# Reading an Antibody Interface on a DUF302 Protein

The target is a DUF302 domain-containing protein from Bacteria.

Target sequence: MSYFIRLSTNFKFDDAIDRMTKALQTEGFGILTDIDVKATLKEKLDVDFKKYRILGACNPSFAYKAFQVEDQIGIMMPCNVTVIEQDNGHVDISIMDPTAAFNVIENEELQPFAVELKNRLERCLTYLEEE

Starting antibody, heavy and light variable domains: VH: EVKLHQSGAELVNPGASVKISCKAPGYSFTYGNVEWVKQRPGHGLEWIGEINPRDGIANYNEKFKDKATFTADTSSNTAYMQLSSLTSDDSAVYYCAKGFLIYWGQGTTVTVSS VL: DIELTQSPSSMYASLGERVTITCKASQDIDRWLNWFQQKPGKSPKTLIYHASNLYDGVPSRFSGSGSGQDYSLIISSLEFEDMGIYYCLQNFVVPFTFGGGTKLELK

In silico complex, binder last:
Amino acid sequence: MSYFIRLSTNFKFDDAIDRMTKALQTEGFGILTDIDVKATLKEKLDVDFKKYRILGACNPSFAYKAFQVEDQIGIMMPCNVTVIEQDNGHVDISIMDPTAAFNVIENEELQPFAVELKNRLERCLTYLEEE
Amino acid sequence: EVKLHQSGAELVNPGASVKISCKAPGYSFTYGNVEWVKQRPGHGLEWIGEINPRDGIANYNEKFKDKATFTADTSSNTAYMQLSSLTSDDSAVYYCAKGFLIYWGQGTTVTVSS
Amino acid sequence: DIELTQSPSSMYASLGERVTITCKASQDIDRWLNWFQQKPGKSPKTLIYHASNLYDGVPSRFSGSGSGQDYSLIISSLEFEDMGIYYCLQNFVVPFTFGGGTKLELK
């Protein structure tokens, strides 16, 4: 069972981030966190790293209800999306697979949430493929 | 599958109170809210409210806030709804549910007689 | 409160027929829409959750679709055991609310 779903693209790195952010908004996700790994490693360790971005996507109504079901679910949220420029020049956009991630919790009432969140995130990738 | 078992049918006098129970499996009782729903012929289904058994916080439909009171007992994995000051309008089938209305109990019929 | 307007209120259909029931919300409910079936004297049985997700054990002839304010339940090929009353409900925001129901009878 893979914990992620990946789309390999020919988009430029910044373009991939903009496109994925808009796709997420269409499906009701806002970006709560945004980590520039390359910039952070340069700042903290003075090392050069590949372009690597981590976006934390959140849908507020799902989050609110999920907290009512499982108060520790915040360890598994927000749903992270990675955007990575690979050595071959492709830009990979990957989503967390909520059905895999939530499986370890063994809370049956989270399963309907995980299924719907996965479907929405997969649709975001589908929108990018059609562009 | 979350299975919910409700207490049996009640025949009660006007002005009295009744307490309906809803028992859930112990492994899932505290994993979310217990919802309460009223069903009458000709009036459809109405959400009465919900209680989170973990912290006892309840949300009531404004229509029922002076009629219904929710409690939960985690030691017995049982939620309760008390209906007060009963009138003929309270004659209905009452359901409990979990999973935000995905998993339903079998229903409890309350009949308010004269 | 969010109103759910269900159509039709009742219908007759033949075995093998495709059946469509609609539910319109008074506002966008972000696919927080369940469908359930109820037979006389029985408790509700969930068919669909989050607009389109099939509940475990429900036959694949049932499907749901929709977004925003407009939702549908589809039975691709009606079977005898599908007679009963069908309801939509929204669990987006409290108070949770229900459609008026659709009584499905065999022609």
């Amino acid at each position: 069972m893979s914990y992620f779903i990946r789309l390999s693209t020919n988009f430029k790195f910044d373009d991939a981030i903009d496109r994925m952010t808009k796709a997420l908004q269409t499906e009701g996700f806002g970006i709560l966190t945004d980590i520039d790994v390359k910039a952070t490693l340069k700042e903290k360790l003075d090392v050069d790293f590949k372009k690597y971005r981590i976006l934390g996507a959140c849908n507020p109504s799902f989050a609110y209800k999920a907290f009512q079901v499982e108060d520790q679910i915040g360890i598994m949220m927000p749903c992270n999306v990675t955007v990575i420029e690979q050595d071959n020049g492709h830009v990979d956009i990957s989503i967390m697979d909520p059905t895999a991630a939530f499986n370890v919790i063994e809370n049956e009432e989270l399963q309907p949430f995980a299924v719907e969140l996965k479907n929405r995130l997969e649709r975001c990738l589908t929108y990018l493929e059609e562009e | 599958e979350v299975k919910l078992h409700q207490s049996g049918a009640e025949l009660v006098n006007p002005g009295a109170s009744v307490k309906i129970s809803c028992k859930a499996p112990g492994y899932s009782f505290t994993y979310g809210n217990v919802e309460w729903v009223k069903q009458r012929p000709g009036h459809g289904l109405e959400w009465i409210g919900e209680i989170n058994p973990r912290d006892g916080i309840a949300n009531y439909n404004e229509k029922f806030k002076d009629k219904a009171t929710f409690t939960a007992d985690t030691s017995s994995n049982t939620a309760y709804m008390q209906l007060s000051s009963l009138t003929s309008d309270d004659s209905a089938v009452y359901y409990c549910a979990k999973g935000f209305l995905i998993y339903w109990g079998q229903g409890t019929t309350v009949t308010v007689s004269s | 409160d969010i109103e759910l307007t269900q159509s039709p209120s009742s219908m007759y259909a033949s075995l093998g027929e495709r059946v469509t029931i609609t539910c319109k919300a008074s506002q966008d409910i972000d696919r927080w829409l369940n469908w359930f079936q109820q037979k006389p004297g029985k408790s509700p049985k969930t068919l669909i959750y989050h607009a389109s997700n099939l509940y475990d054990g429900v036959p694949s002839r049932f499907s749901g679709s929709g977004s925003g304010q407009d939702y549908s339940l589809i039975i691709s090929s009606l079977e005898f055991e599908d007679m009963g009353i069908y309801y939509c409900l929204q669990n987006f925001v409290v108070p949770f609310t229900f459609g008026g129901g659709t009584k499905l009878e065999l022609k």

Every structure and outcome below is a computer prediction, not a measurement, and only experiments could confirm it.

## The center, where heavy and light loops meet

The parent, meaning the best design so far, begins as the starting antibody. Heavy Asn33 in CDR-H1 hydrogen-bonds to target Gln68. Light Trp32 in CDR-L1 hydrogen-bonds to target Ser61 and lies against Ser61, Phe62, Lys65 and Phe113. Light Asn91 in CDR-L3 gives target Lys65 a backbone hydrogen bond. What happens if heavy N33E, light W32L and light N91F go in together?

The calculation calls it level, so the parent stays. Glu33 keeps only a slight touch on Gln68, and Leu32 reaches only Lys65. Phe91 keeps its hydrogen bond to Lys65, plausibly because the backbone makes it, not the side chain.

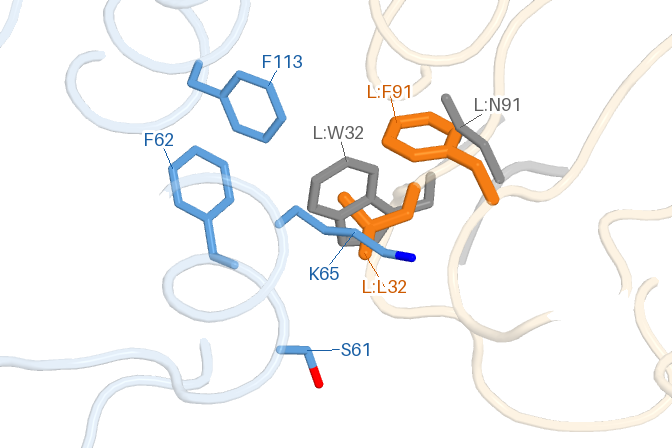
Close-up of light W32L and N91F, with the old side chains gray, the new ones orange, and target Ser61, Phe62, Lys65 and Phe113 blue. Each close-up shows one of several predicted models, with close polar atoms joined by dashes; a bond that most other predictions lack is treated as absent in the text.

The next round tries heavy N33T, light R31H and light F92V. Light Arg31 in CDR-L1 forms a salt bridge with target Glu116, though it also sits near the like charges of Arg120 and Arg123. Light Phe92 in CDR-L3 packs against target Ser61 and offers Lys65 a backbone hydrogen bond. Can the interface absorb all three mutations?

The prediction puts this version far behind, and the parent stays. The model no longer places the antibody with confidence, so there are no new contacts to read. One possible factor is that histidine carries less positive charge than arginine to set against Glu116.

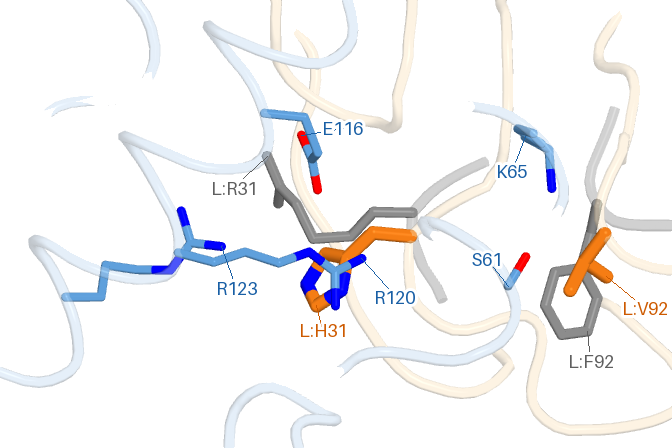
Close-up of light R31H and F92V beside target Ser61, Lys65, Glu116, Arg120 and Arg123.

Heavy Phe100 in CDR-H3 packs against target Lys65, Gln68, Val69 and Phe113, while light Asn53 in CDR-L2 hydrogen-bonds to Glu116 and Asn119. What if heavy F100Q makes the first residue polar and light N53I makes the second greasy?

The pair is strongly disfavored by the calculation, and the parent is kept. Again the predicted placement is too uncertain to interpret. Each mutation probably mismatches its surroundings: glutamine gives up an aromatic ring, and isoleucine cannot hydrogen-bond through its side chain.

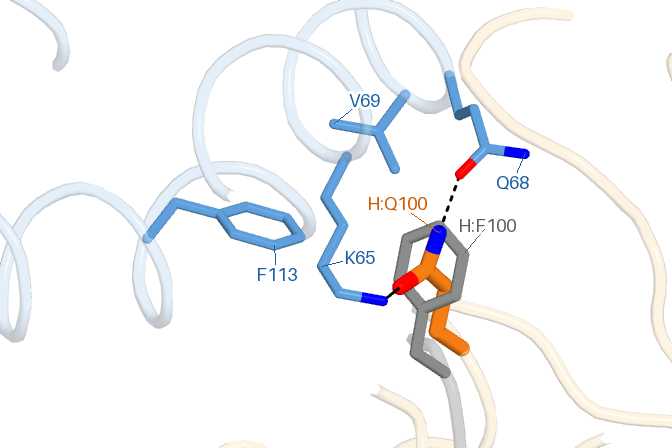
Close-up of heavy F100Q with target Lys65, Gln68, Val69 and Phe113.

## The light-chain loops near Arg120 and Glu116

Light Asp30 in CDR-L1 hydrogen-bonds to target Asn59 and meets Arg120 through both a salt bridge and a backbone hydrogen bond. Heavy Tyr27 in CDR-H1 only grazes target Glu108, and heavy Asn33 still bonds to Gln68. How does the parent take heavy Y27F, heavy N33V and light D30N at once?

Badly: the combination is expected to hurt a great deal, and it is not carried forward. No reliable contacts remain to compare. Asparagine has no negative charge to pair with Arg120, which may contribute, but the round cannot separate the three mutations.

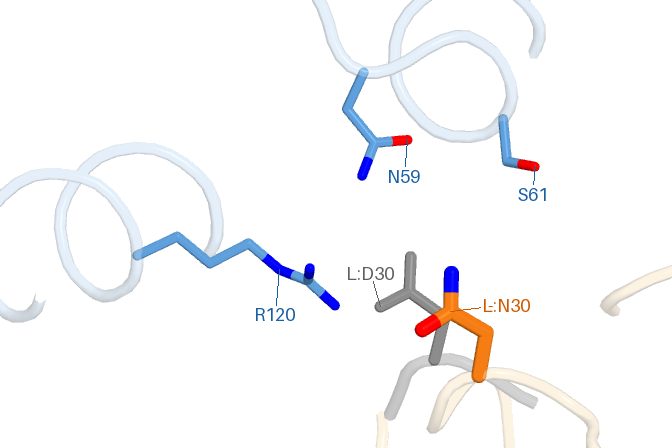
Close-up of light D30N with target Asn59, Ser61 and Arg120.

Light His50 in CDR-L2 packs against target Phe62 and Glu116. Suppose light H50D makes it acidic while light D30Y replaces the acid facing Arg120 with an aromatic residue. Does the interface tolerate the exchange?

This version comes out far behind in the prediction, so the parent stands. The model has no dependable pose for it. A likely reason is charge: one mutation removes an acid near Arg120, and the other adds one near Glu116.

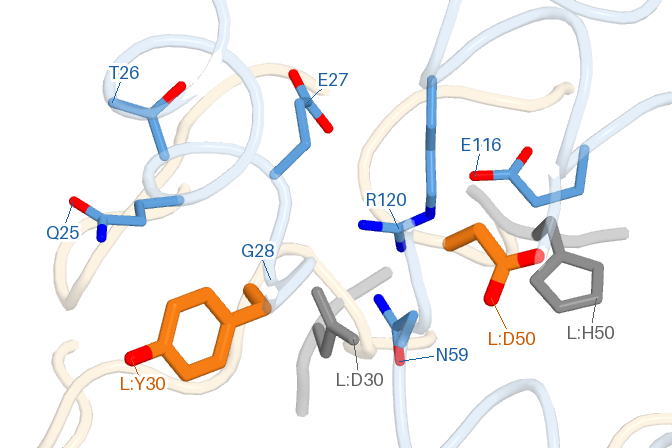
Close-up of light D30Y and H50D with target Gln25, Thr26, Glu27, Gly28, Asn59, Glu116 and Arg120.

## CDR-H3 and its light-chain neighbors

Now a gentler set: heavy F100Y keeps an aromatic ring, light N53T keeps a polar side chain, and light N91L adds a greasy one above Lys65. Are these closer relatives good enough?

They are disfavored by the calculation, though less severely, and the parent remains. Tyr100 still packs on Lys65, Gln68 and Phe113 but not Val69. Leu91 keeps its backbone hydrogen bond and now packs on Lys65. Thr53, however, only brushes Val115, Glu116 and Asn119, perhaps because it is shorter than asparagine. Elsewhere, light Arg31 loses its salt bridge with Glu116.

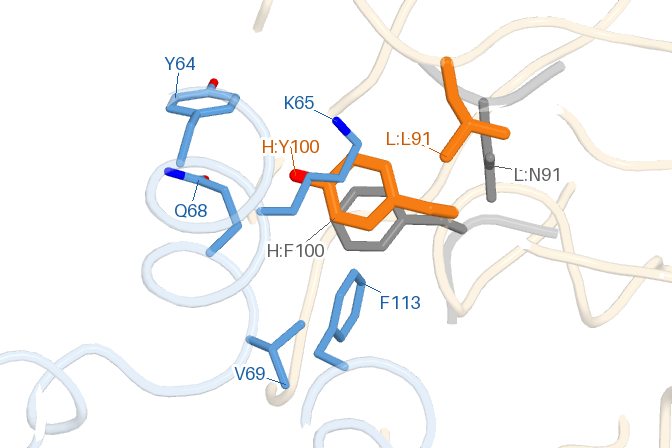
Close-up of heavy F100Y and light N91L with target Tyr64, Lys65, Gln68, Val69 and Phe113.

Light Asn53 hydrogen-bonds to target Glu116 and Asn119, and light Phe92 packs on Ser61. What should one expect from light N53D, nearly the same size but charged, together with light F92I?

A large loss, according to the prediction, and the parent does not change. The new contacts cannot be read with confidence. Aspartate probably repels Glu116, although the share due to F92I is unknown.

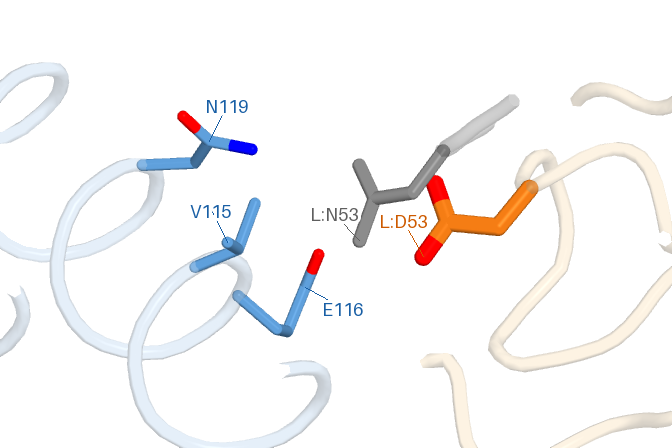
Close-up of light N53D with target Val115, Glu116 and Asn119.

## The tip of CDR-H1

Heavy Tyr31 packs against target Asn107. If heavy Y31N, the round's only mutation, swaps the large ring for a small polar side chain, does the interface suffer?

It comes out ahead in the prediction and becomes the new parent. Asn31 still packs on Asn107, while heavy Phe100 loses its contact with Val69. These contacts do not explain the gain.

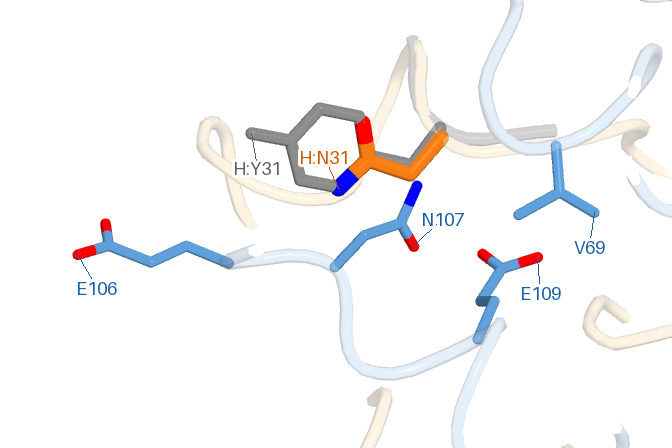
Close-up of heavy Y31N with target Val69, Glu106, Asn107 and Glu109.

## The aromatic cluster around Lys65

From this new parent, heavy F100H, light Y49F and light F92V are combined. Phe100 packs on target Lys65, Gln68 and Phe113, light framework Tyr49 packs on Pro112, and light Phe92 packs on Ser61. Will a smaller, more polar ring do at position 100?

The trio is expected to hurt badly, and the parent stays. The model cannot settle on a pose. Histidine's polarity may suit this partly greasy patch poorly, but the other two mutations could also be responsible.

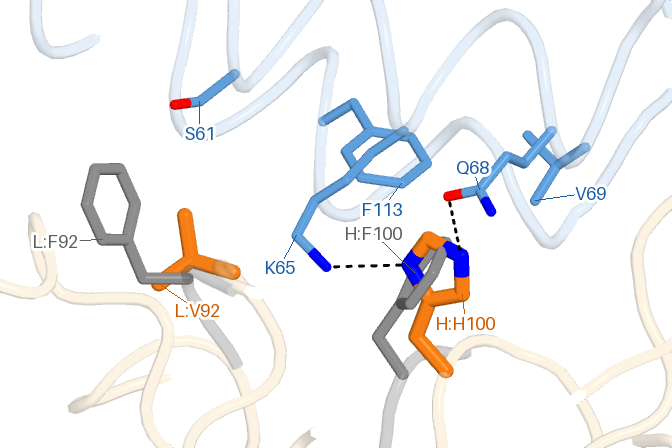
Close-up of heavy F100H and light F92V with target Ser61, Lys65, Gln68, Val69 and Phe113.

Light Trp32 packs on target Ser61, Phe62, Lys65 and Phe113. Light W32F trims it to a smaller aromatic ring, and light F92L trades another ring for a branched chain. Is anything lost?

The calculation sees essentially a tie, so the parent is retained. Phe32 still covers Ser61, Phe62 and Lys65 but misses Phe113. Leu92 loses its packing on Ser61 yet keeps the backbone hydrogen bond to Lys65. Keeping an aromatic ring at 32 may explain why so little changes.

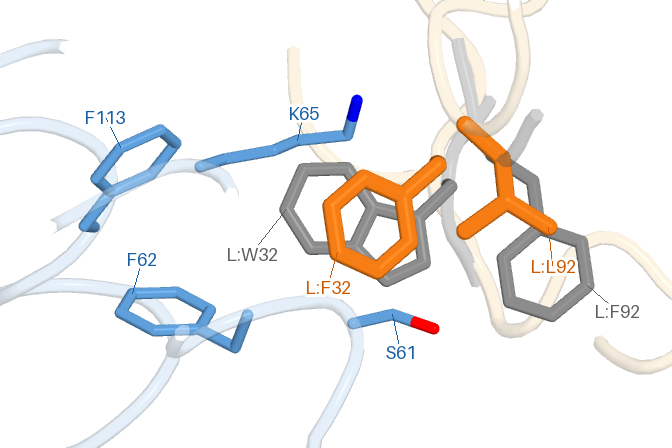
Close-up of light W32F and F92L with target Ser61, Phe62, Lys65 and Phe113.

What if light F92L instead joins light H50L and light N91W? In the parent, His50 packs on target Phe62 and Glu116, while Asn91 offers only its backbone hydrogen bond to Lys65.

This trio is favored by the calculation and becomes the parent. Trp91 keeps that hydrogen bond and adds packing on Lys65 and Phe113, Leu50 packs on Glu116, and heavy Arg54 now packs on Asp71. The broad tryptophan surface is a plausible contributor, but no single mutation can claim the gain.

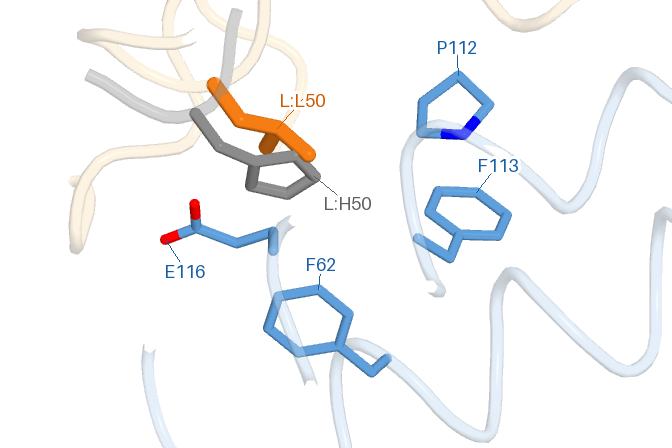
Close-up of light H50L with target Phe62, Pro112, Phe113 and Glu116.

## The heavy chain beside the acidic stretch

Heavy Asn31 packs on target Asn107, which has Glu106 and Glu108 on either side in the sequence. What does heavy N31D do by itself?

It comes out behind in the prediction, and the parent holds. Asp31 still packs on Asn107, but heavy Val2 loses its contacts with Glu108. Adding a negative charge near glutamates is the likely problem.

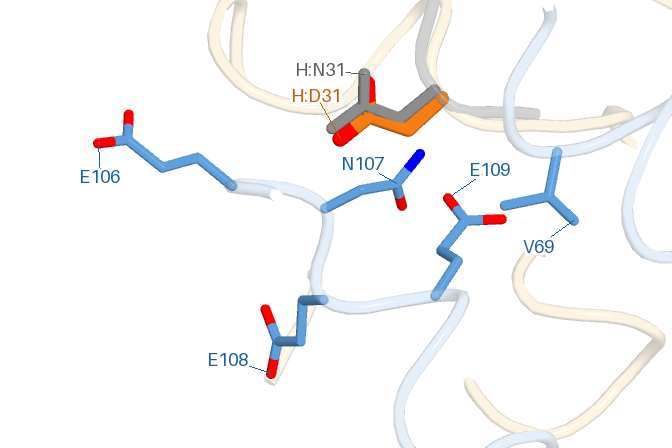
Close-up of heavy N31D with target Val69, Glu106, Asn107, Glu108 and Glu109.

Heavy Gly99 in CDR-H3 gives target Glu109 a backbone hydrogen bond. Could heavy G99T, with a side chain that can bond and pack, do better?

The mutation is expected to hurt, so it is dropped. Thr99 does hydrogen-bond to and pack on Glu109, but heavy Asn52 and Arg54 lose their hydrogen bonds to the backbone of Gln68 and Val69, and Arg54 leaves Asp71. The added bulk may disturb the neighboring contacts.

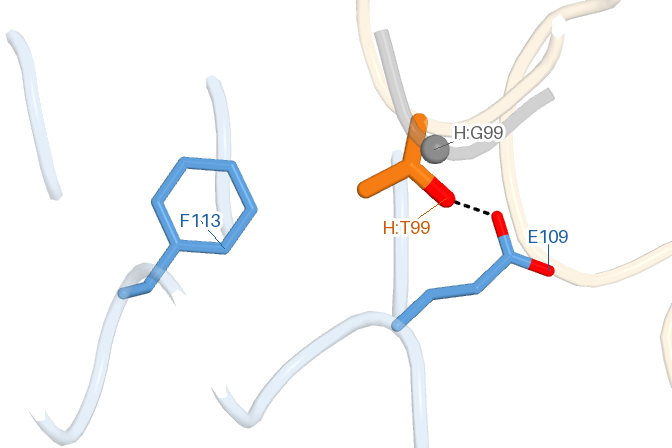
Close-up of heavy G99T with target Glu109 and Phe113.

Light W32F returns, now with heavy F29L. Heavy Phe29 in CDR-H1 has no steady contact with the target; light Trp32 packs on Ser61, Phe62, Lys65 and Phe113. Does the pair change anything?

Yes: it comes out ahead in the prediction and replaces the parent. Leu29 still makes no steady contact, and Phe32 keeps all but Phe113. Heavy Tyr27 now hydrogen-bonds to and packs on Glu109, and light Asp30 regains its bond to Asn59. Those contacts may help, but the round does not show which mutation brings them.

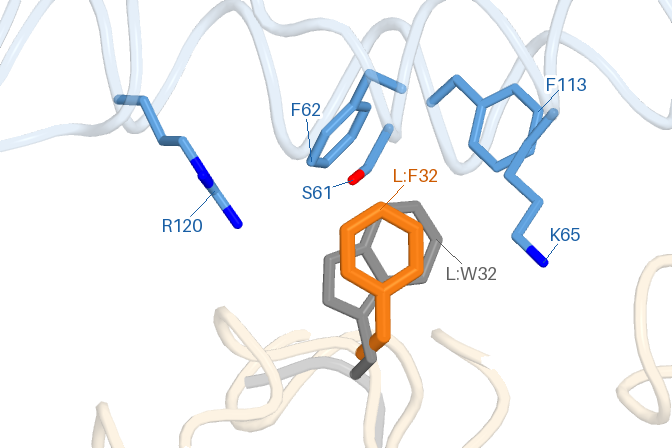
Close-up of light W32F with target Ser61, Phe62, Lys65, Phe113 and Arg120.

## The assembled complex

That last parent is the best design overall, predicted to be far ahead of the start. It carries heavy F29L and Y31N, and light W32F, H50L, N91W and F92L.

Best design, heavy and light variable domains: VH: EVKLHQSGAELVNPGASVKISCKAPGYSLTNGNVEWVKQRPGHGLEWIGEINPRDGIANYNEKFKDKATFTADTSSNTAYMQLSSLTSDDSAVYYCAKGFLIYWGQGTTVTVSS VL: DIELTQSPSSMYASLGERVTITCKASQDIDRFLNWFQQKPGKSPKTLIYLASNLYDGVPSRFSGSGSGQDYSLIISSLEFEDMGIYYCLQWLVVPFTFGGGTKLELK

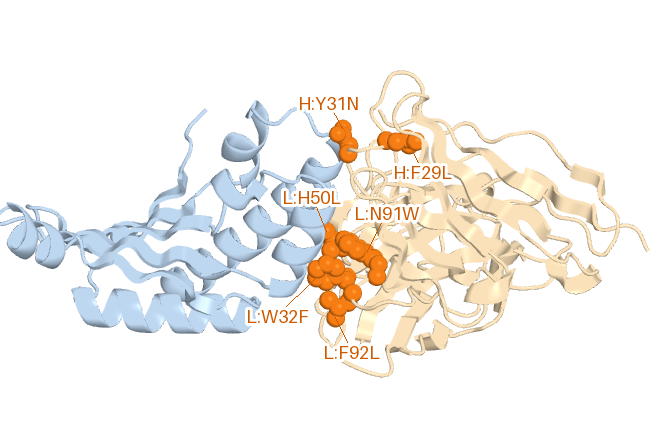
The whole complex, with the target pale blue, the binder pale orange, and the side chains that differ from the start shown as orange spheres.

## What this target wants from a binder

The clearest lessons come from mutations tested alone. At heavy 31, the predictions favor small, neutral asparagine over both tyrosine and aspartate. At heavy 99, they favor glycine over threonine.

Other lessons are tentative, because mutations came together. Heavy 100 seems to want phenylalanine against Lys65, Gln68 and Phe113; glutamine, tyrosine and histidine all appear in losing sets. Light 53 seems to want asparagine for Glu116 and Asn119, and light 30 an aspartate for Arg120. Light 32 accepts phenylalanine, light 91 can carry tryptophan, and light 92 tolerates leucine, whereas valine and isoleucine there appear only in losing sets. Leucine at light 50 belongs to a winning set, aspartate to a losing one.

Overall, the predictions favor aromatic surface around Lys65 and Phe113, an acid facing Arg120, and no added acids near Glu116 or the Glu106–Glu109 stretch.